# Fitting a minibinder to protoporphyrinogen oxidase

How can a small protein cover an oily surface while accommodating the charges scattered around it? Burying hydrocarbon is usually favorable, but polar groups stripped of water need new partners. This site on protoporphyrinogen oxidase from Filomicrobium poses both problems for a 63-residue minibinder. All structures and binding changes here come from computation, not experiment.

The target sequence: MKVLIAYGSVEGQTRKIAERIAERIRNRGEESTLYDTECRPRHLAVDVFDAVIVASSVHQALHQISVRDFVAAHRALLEDIPSAFVSVSLSSAFRNGGTDAQNYVDYFFENTGWHPTYYIKVAGALRYSEYDFFKEQILRHAVFKDRLEIVDGHDHEFTDWSEVNEFIDRFLQHTKARSRTSPVPTASKN

The starting binder: GRRWDPSERELFRLIPAFRDLDLGPDAAARFFASVTDDAARFYARFARLVRRHDPDFAHQFRR

In silico complex, binder last:
Amino acid sequence: MKVLIAYGSVEGQTRKIAERIAERIRNRGEESTLYDTECRPRHLAVDVFDAVIVASSVHQALHQISVRDFVAAHRALLEDIPSAFVSVSLSSAFRNGGTDAQNYVDYFFENTGWHPTYYIKVAGALRYSEYDFFKEQILRHAVFKDRLEIVDGHDHEFTDWSEVNEFIDRFLQHTKARSRTSPVPTASKN
Amino acid sequence: GRRWDPSERELFRLIPAFRDLDLGPDAAARFFASVTDDAARFYARFARLVRRHDPDFAHQFRR
């Protein structure tokens, strides 16, 4: 089974997640191809894949436009073969951020018209060294108020890798079940 | 004494910070509850500024 992993990343965490998904798929005996939607080769031959995983970071409250463009360009495929969406956001890292994380996903589904039955909201990472004074205050007072040790000048990864692995395992099981029930019978003779 | 009374200019400076952190209304409400003595007033002012000045971010604040 060949799985396409199409991803869009700003700060590298979604790329890391896509790479770990590829590793999980390989560990399960399947094949995958990583496709960075920002590179945008003029032609991507998607018809060789049995399934597609689309992964996108949220940036400026929106999923990556390169990923939205990918979904728009391949909408028919995403509806025809097993497909899944992986949404990566800082809001997914904490309990009180769940509404924001879901709002981003709902807007993406509304905007693209694609409503996958398989999707997951995944926590990303804090790249603290890239943040100015105002971002630090927001993190301190709105995000990690009860966990101020995290606002320490160091980067932090919040991704729950077991959750990602479990999601991928369920997706692969679904994909294999659908392949076994393919309706193309061998022609019979009299 | 320790609570922030942000000016409109200071509220405007928070827009790109919330946007770049990919944090929306819930985080903004918690932020103003933590740093001000009138979270609802400053959230409403902030949300209005977002809708006026950052159309790509504004869709999160239509509530």
């Amino acid at each position: 089974m060949k799985v396409l992993i199409a991803y869009g990343s700003v700060e590298g965490q979604t790329r890391k997640i896509a790479e770990r998904i590829a590793e999980r798929i390989r560990n399960r005996g399947e094949e995958s191809t990583l496709y960075d939607t920002e590179c945008r080769p003029r032609h991507l031959a998607v018809d060789v894949f049995d399934a597609v995983i689309v992964a996108s970071s949220v940036h400026q409250a929106l999923h990556q436009i390169s990923v939205r463009d990918f979904v728009a360009a391949h909408r028919a495929l995403l509806e025809d073969i097993p497909s899944a969406f992986v949404s990566v956001s800082l809001s997914s890292a904490f309990r009180n951020g769940g509404t924001d994380a879901q709002n981003y996903v709902d807007y993406f589904f509304e905007n693209t018209g694609w409503h996958p039955t398989y999707y997951i909201k995944v926590a990303g990472a804090l790249r603290y060294s890239e943040y100015d004074f105002f971002k630090e205050q927001i993190l301190r007072h709105a995000v990690f108020k009860d966990r101020l040790e995290i606002v320490d000048g160091h980067d932090h990864e919040f991704t729950d890798w077991s959750e990602v692995n479990e999601f991928i395992d369920r997706f692969l099981q679904h994909t294999k079940a659908r392949s076994r029930t393919s309706p193309v019978p061998t022609a019979s003779k009299n | 004494g320790r609570r922030w009374d942000p000016s409109e200019r200071e509220l405007f400076r928070l827009i790109p910070a919330f946007r770049d952190l990919d944090l929306g209304p819930d985080a903004a409400a918690r932020f103003f509850a933590s740093v001000t003595d009138d979270a609802a007033r400053f959230y409403a002012r902030f949300a209005r500024l977002v809708r006026r000045h950052d159309p790509d971010f504004a869709h999160q604040f239509r509530r």

Each candidate edits the reference, the best design so far, and is discarded unless predicted to improve on it.

## 1. Binder positions 20 and 31

What is the predicted effect on binding of D to N at position 20 with F to L at position 31? Negative.

In the reference, the binder's D20 forms a salt bridge with target K135, while F31 rests against target Q137, I138 and H141. Losing either the charge or the broad ring could hurt, but the candidate's placement is uncertain.

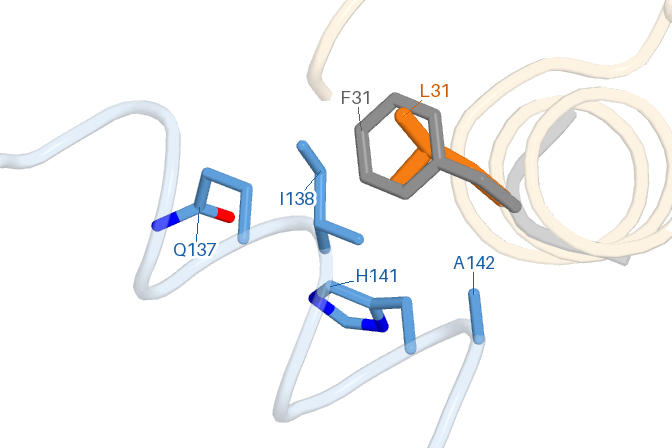
F to L at position 31 beside target Q137, I138, H141 and A142, with the old side chain gray, the new orange and the target blue. In every panel, a dashed line is a polar contact in that particular model; the description keeps to bonds found in a majority of the models.

## 2. Binder positions 17 and 22

Do A to E at position 17 and D to L at position 22 improve predicted binding? No, they bring a large regression.

No reliable pose emerges. The binder's small A17 lies against target F134 and K135, where glutamate may not fit. Leucine cannot reproduce the side-chain hydrogen bonds from loop residue D22 to the target backbone at Q60 and A61.

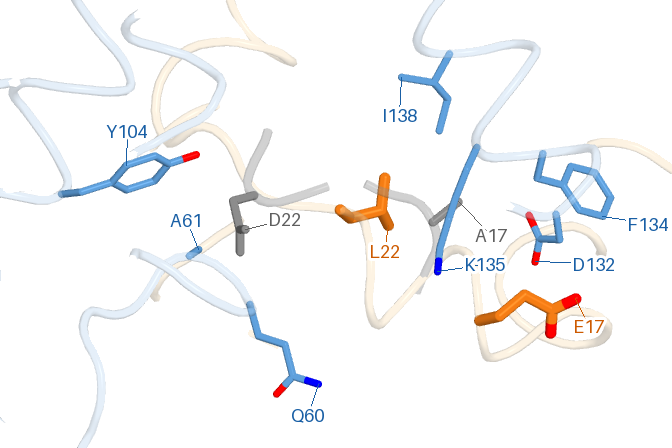
The edits at positions 17 and 22, overlaid on the earlier pose, near target Q60, A61, Y104, F134 and K135.

## 3. Binder positions 59 and 63

Does H to N at position 59, with R to K at position 63, raise computed binding? It doesn't; it lowers it.

The binder's H59 hydrogen-bonds to the backbone of target A61 and leans on target Y107, while R63 has no lasting contact. The lost ring is the likelier cause, though the new arrangement is unresolved.

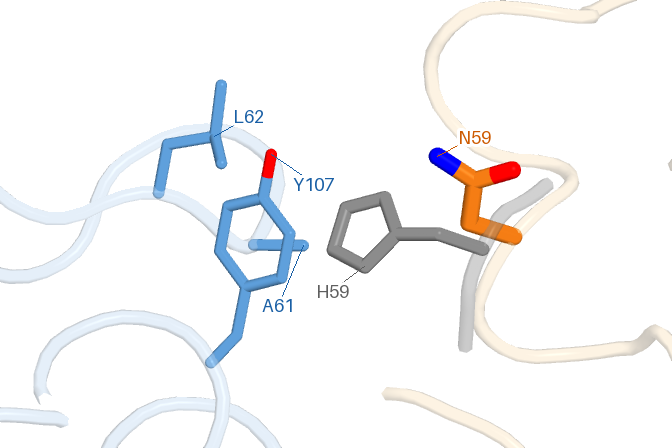
H to N at position 59 near target A61, L62 and Y107.

## 4. Binder positions 24 and 31

Which way should G to E at position 24, with F to L at position 31, shift affinity? Downward; it likely drops sharply.

The backbone of the binder's G24 bonds to target D100, so glutamate could bring acid against acid. F31 again gives up its ring beside target I138. Without a dependable pose, both explanations remain inferences.

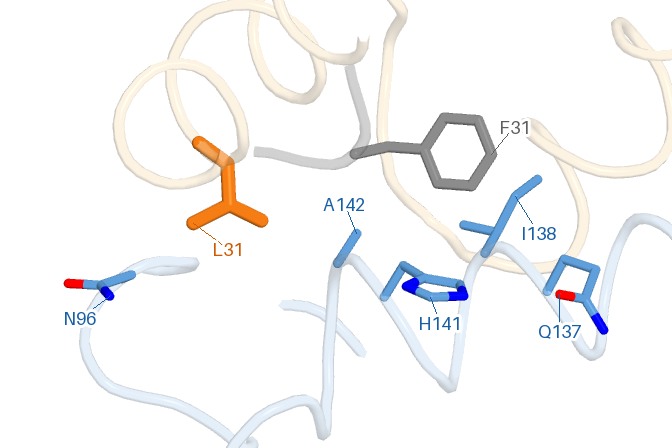
F to L at position 31, overlaid on the earlier pose, near target Q137, I138 and H141.

## 5. Binder positions 24 and 59

How do G to N at position 24 and H to R at position 59 affect predicted binding? Negatively, and by a wide margin.

The candidate cannot be placed with confidence. Asparagine is neutral, so the turn beside target D100 may need glycine's compactness or flexibility. Alternatively, arginine may replace histidine poorly against target Y107.

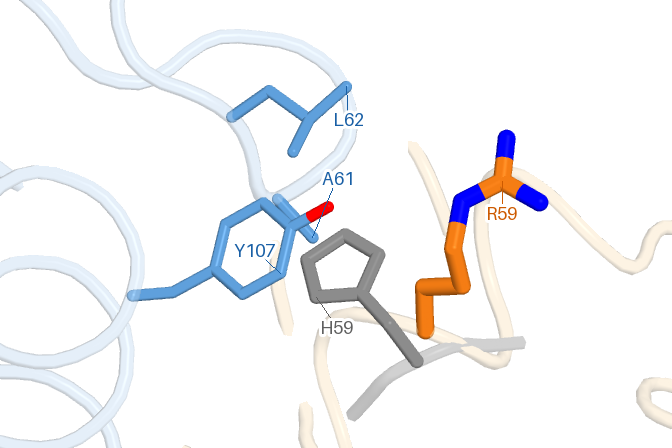
H to R at position 59, overlaid on the earlier pose, near target A61, L62 and Y107.

## 6. Binder positions 18 and 56

Are F to R at position 18 and D to E at position 56 an expected improvement? No, a severe regression.

The binder's F18 covers target I138, whereas D56 only grazes target Q60 and L62. Putting a charge against isoleucine seems the greater liability, although no trustworthy pose confirms it.

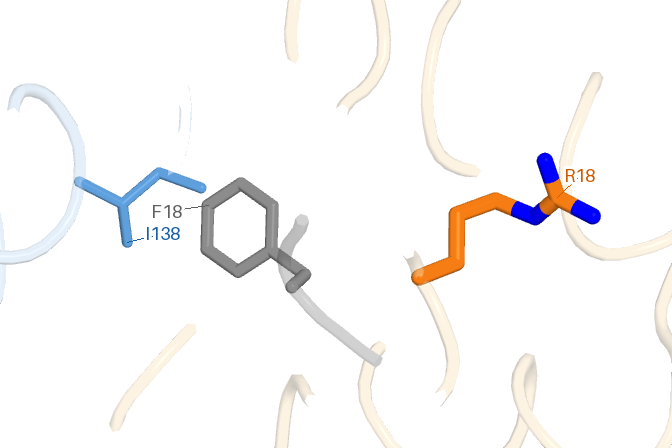
F to R at position 18 beside target I138.

## 7. Binder positions 27 and 30

Do A to M at position 27 and R to E at position 30 raise predicted binding? They do, greatly.

Both lie in the binder's second helix. A27 hardly reaches the target, but M27 nestles against target N96, A142 and V143, and its backbone bonds to D100. E30 trades arginine's backbone bonds with target N96 and A142 for a salt bridge with K145. Better filling and complementary charge could both contribute. This becomes the reference.

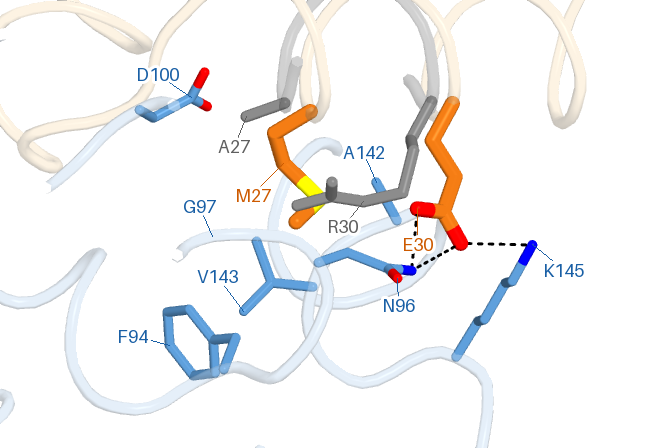
R to E at position 30 and A to M at position 27 among target N96, D100, A142, V143 and K145.

## 8. Binder positions 13 and 30

Where do R to L at position 13 and E to H at position 30 send affinity? Down; a steep fall is predicted.

Histidine gives up the negative charge that pairs with target K145, and leucine alters the binder's contact with target F134. The broken salt bridge is a plausible cause, but the binding geometry is unclear.

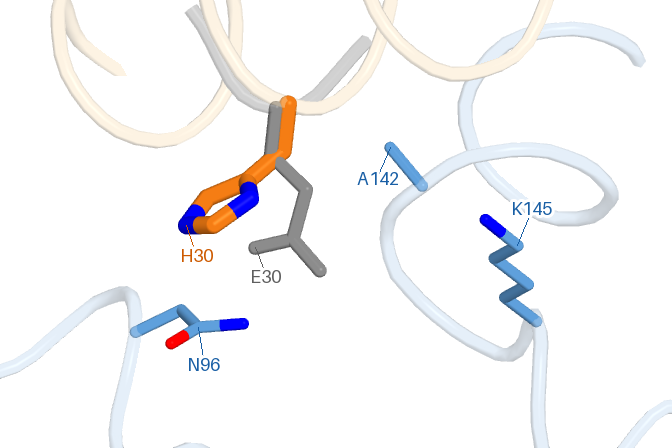
E to H at position 30 near target N96, A142 and K145.

## 9. Binder positions 26 and 30

What is the computed effect of D to L at position 26 with E to R at position 30? Strongly negative.

The binder's R30 finds a salt bridge with target D146, but puts positive charge beside K145. L26 touches target N96 and abandons the hydrogen bonds to T99 and D100, while binder M27 also loses its bond to D100. The new ion pair apparently cannot compensate.

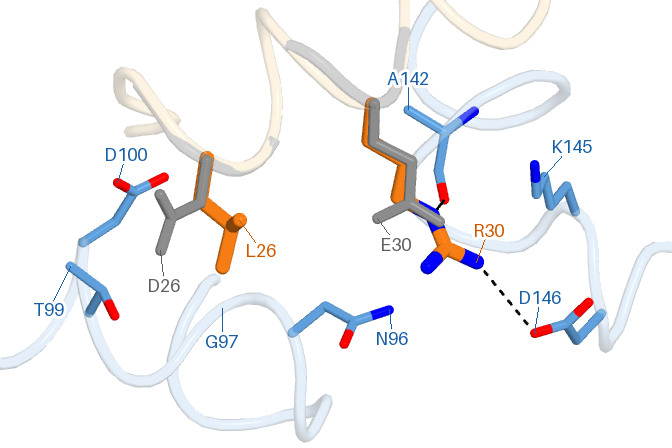
E to R at position 30 and D to L at position 26 near target T99, D100, K145 and D146.

## 10. Binder positions 26 and 27

Do D to S at position 26 and M to A at position 27 improve modelled binding? Yes, an improvement.

The binder's D26 bonds to target T99 but sits close to another acid, target D100. Serine removes that repulsion and bonds to D100 through both hydroxyl and backbone. A27 keeps its backbone bond to D100 and touches target F94, so methionine's bulk appears dispensable here. Both edits enter the reference.

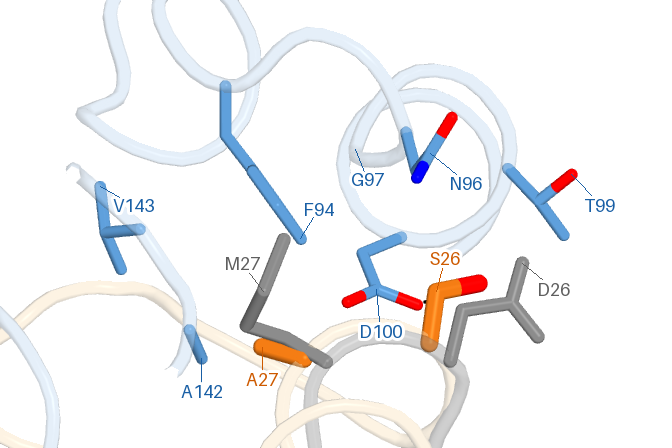
M to A at position 27 and D to S at position 26 near target F94, T99 and D100.

## 11. Binder positions 22 and 25

Does D to G at position 22, with P to R at position 25, raise expected binding? It does.

The binder's G22 sheds contacts with target V58 and S89 but retains the backbone bond to S91. Proline, which lacks an amide hydrogen, only brushes the target; R25 bonds to target D100 through its backbone. The gain may come from that new donor or from a less crowded loop. Both edits are kept.

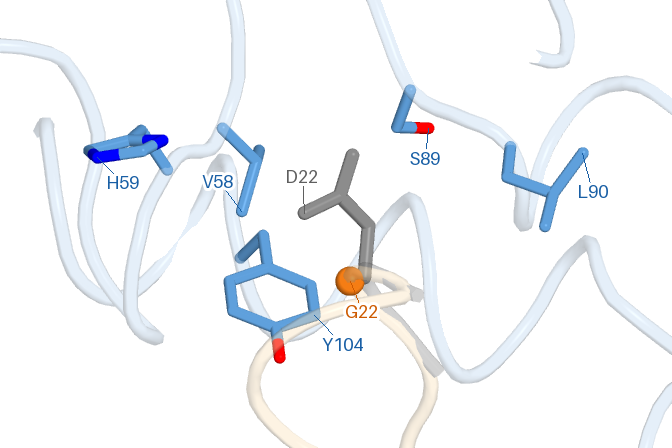
D to G at position 22 near target V58, H59, S89, L90 and Y104.

## 12. Binder positions 10 and 60

In which direction do E to D at position 10 and Q to L at position 60 move affinity? Downward; a large drop is expected.

Position 10 stays clear of the target. The binder's Q60 touches target Y104, and leucine adds target A61 and N103. Meanwhile binder S26 loses its bonds to target D100, which may outweigh the extra packing.

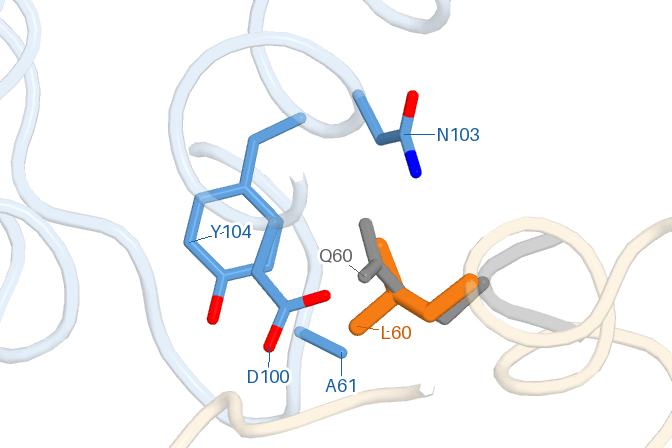
Q to L at position 60 near target A61, D100, N103 and Y104.

## 13. Binder positions 23 and 34

How do L to Y at position 23 and S to D at position 34 affect computed binding? Negatively.

The binder's L23 sits among target L90, F94 and V143. Tyrosine gains a hydrogen bond to the L90 backbone but loses F94, and binder L21 loses L90. D34 still bonds to target H141 and adds a salt bridge with K145. Disturbed hydrophobic packing may cost more than these polar gains repay.

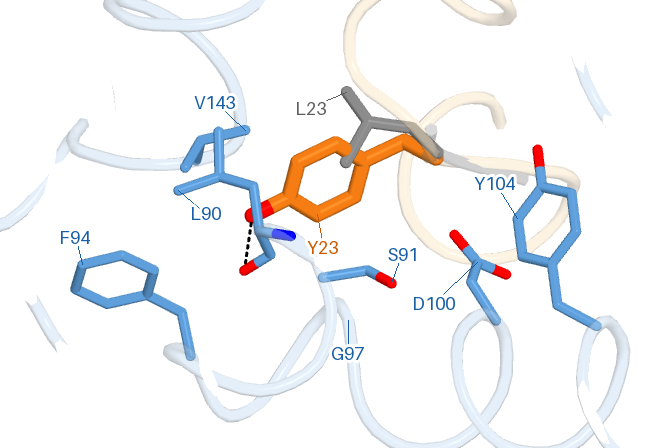
L to Y at position 23 among target L90, S91, F94, G97 and V143.

## 14. Binder positions 30 and 62

Do E to S at position 30 and R to Y at position 62 make a better predicted binder? No, a far poorer one.

In the current reference, E30 pairs with target R95 and K145 and hydrogen-bonds to N96. Serine keeps a hydrogen bond to K145 but cannot form salt bridges. The binder's R62 lies on target Y107 and pairs with E110, whereas tyrosine holds neither. Both lost charges probably matter.

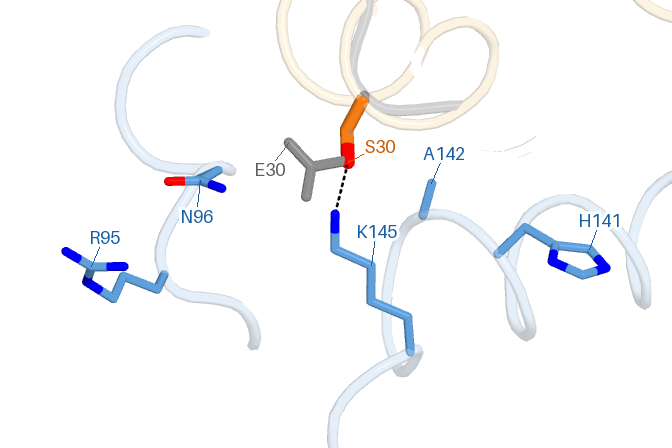
E to S at position 30 near target R95, N96, A142 and K145.

## 15. Binder positions 14 and 27

Do L to E at position 14 and A to E at position 27 strengthen predicted binding? They don't; they weaken it greatly.

The binder's L14 meets target F134, and A27 lies by target F94 and D100. Each edit puts an acid at a greasy contact, and E27 may also repel D100. No convincing pose remains to distinguish these effects.

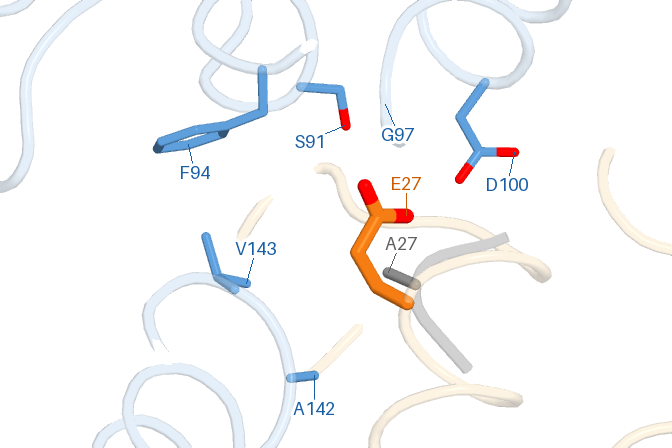
A to E at position 27 near target F94, D100, A142 and V143.

## 16. Binder positions 19 and 56

Which way do R to W at position 19 and D to M at position 56 shift affinity? Downward; it likely drops.

Like arginine, the binder's W19 touches target Q60 and A61, and it adds backbone hydrogen bonds to them. M56 preserves the contact with target L62. Binder R62 slips off target Y107, but the contacts do not clearly explain the decline.

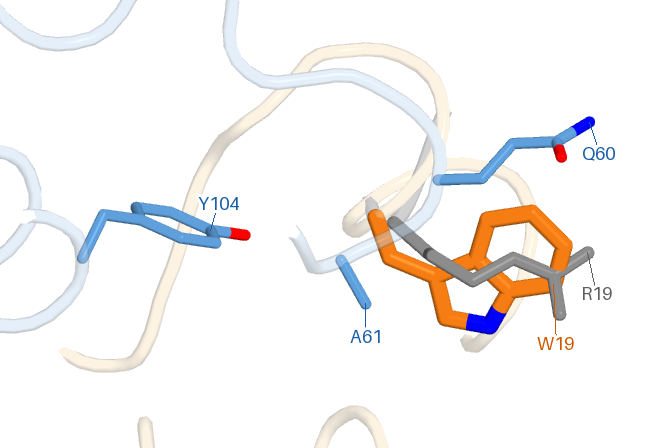
R to W at position 19 near target Q60, A61 and Y104.

## 17. Binder positions 23 and 30

What is the modelled effect of L to D at position 23 with E to M at position 30? Heavily negative.

Aspartate brings charge to the oily cluster of target L90, F94 and V143, while methionine removes the partner of target R95 and K145. Either mismatch could explain the loss, and the candidate's position is uncertain.

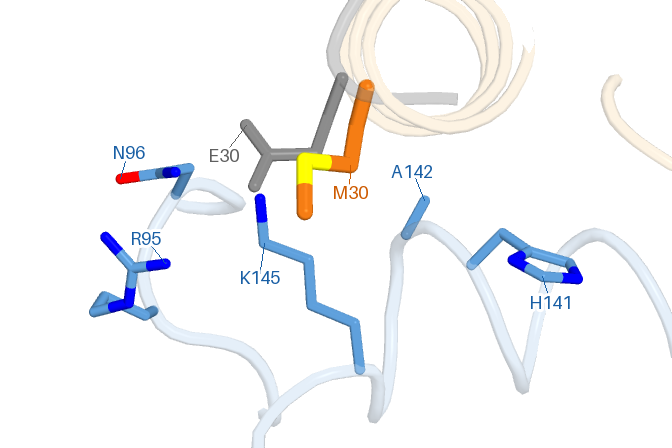
E to M at position 30, overlaid on the earlier pose, near target R95, N96 and K145.

## 18. Binder positions 13 and 62

Do R to Y at position 13 and R to F at position 62 improve predicted binding? No, they set it far back.

The binder's Y13 still touches target F134, but F62 lets go of target Y107 and E110, as tyrosine did. Binder R25 also loses its bond to target D100. The repeated pattern implicates position 62 without isolating it.

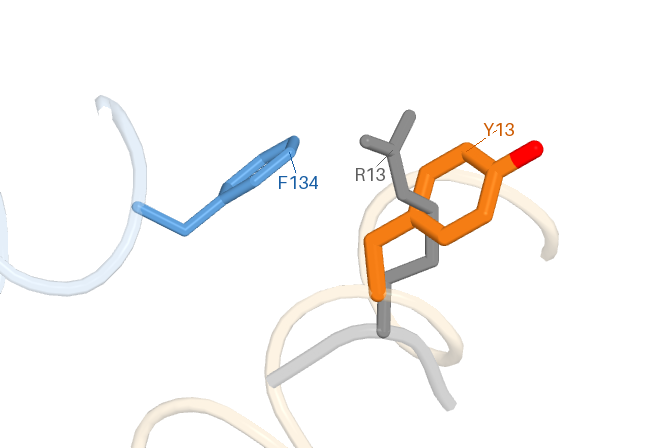
R to Y at position 13 beside target F134.

## What does this target want from a binder?

The best design comes from candidate 11: GRRWDPSERELFRLIPAFRDLGLGRSAAAEFFASVTDDAARFYARFARLVRRHDPDFAHQFRR

It differs from the start by G22, R25, S26 and E30, and is predicted to bind far better, with a confidently modelled interface.

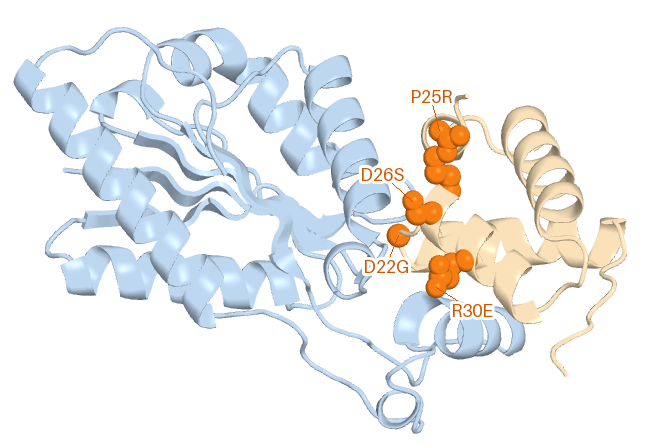
The final complex, target pale blue and binder pale orange, with side chains that differ from the start as orange spheres.

Because edits came in pairs, individual preferences are inferences. The predictions favor a hydrophobic core, with binder L14, A17, F18, L21 and F31 covering the target's surface around F134 and I138, and L23 fitting among target L90, F94 and V143.

They favor glycine at binder positions 22 and 24, and backbone donors from 24 through 27 gathered around target D100, helped by serine at 26. Around the edge, they favor binder E30 for target R95 and K145, D20 for K135, R62 for E110, and H59 against Y107.

They argue against charges in the oily patches, acids beside target D100, and giving up established salt bridges for bulkier hydrophobic side chains.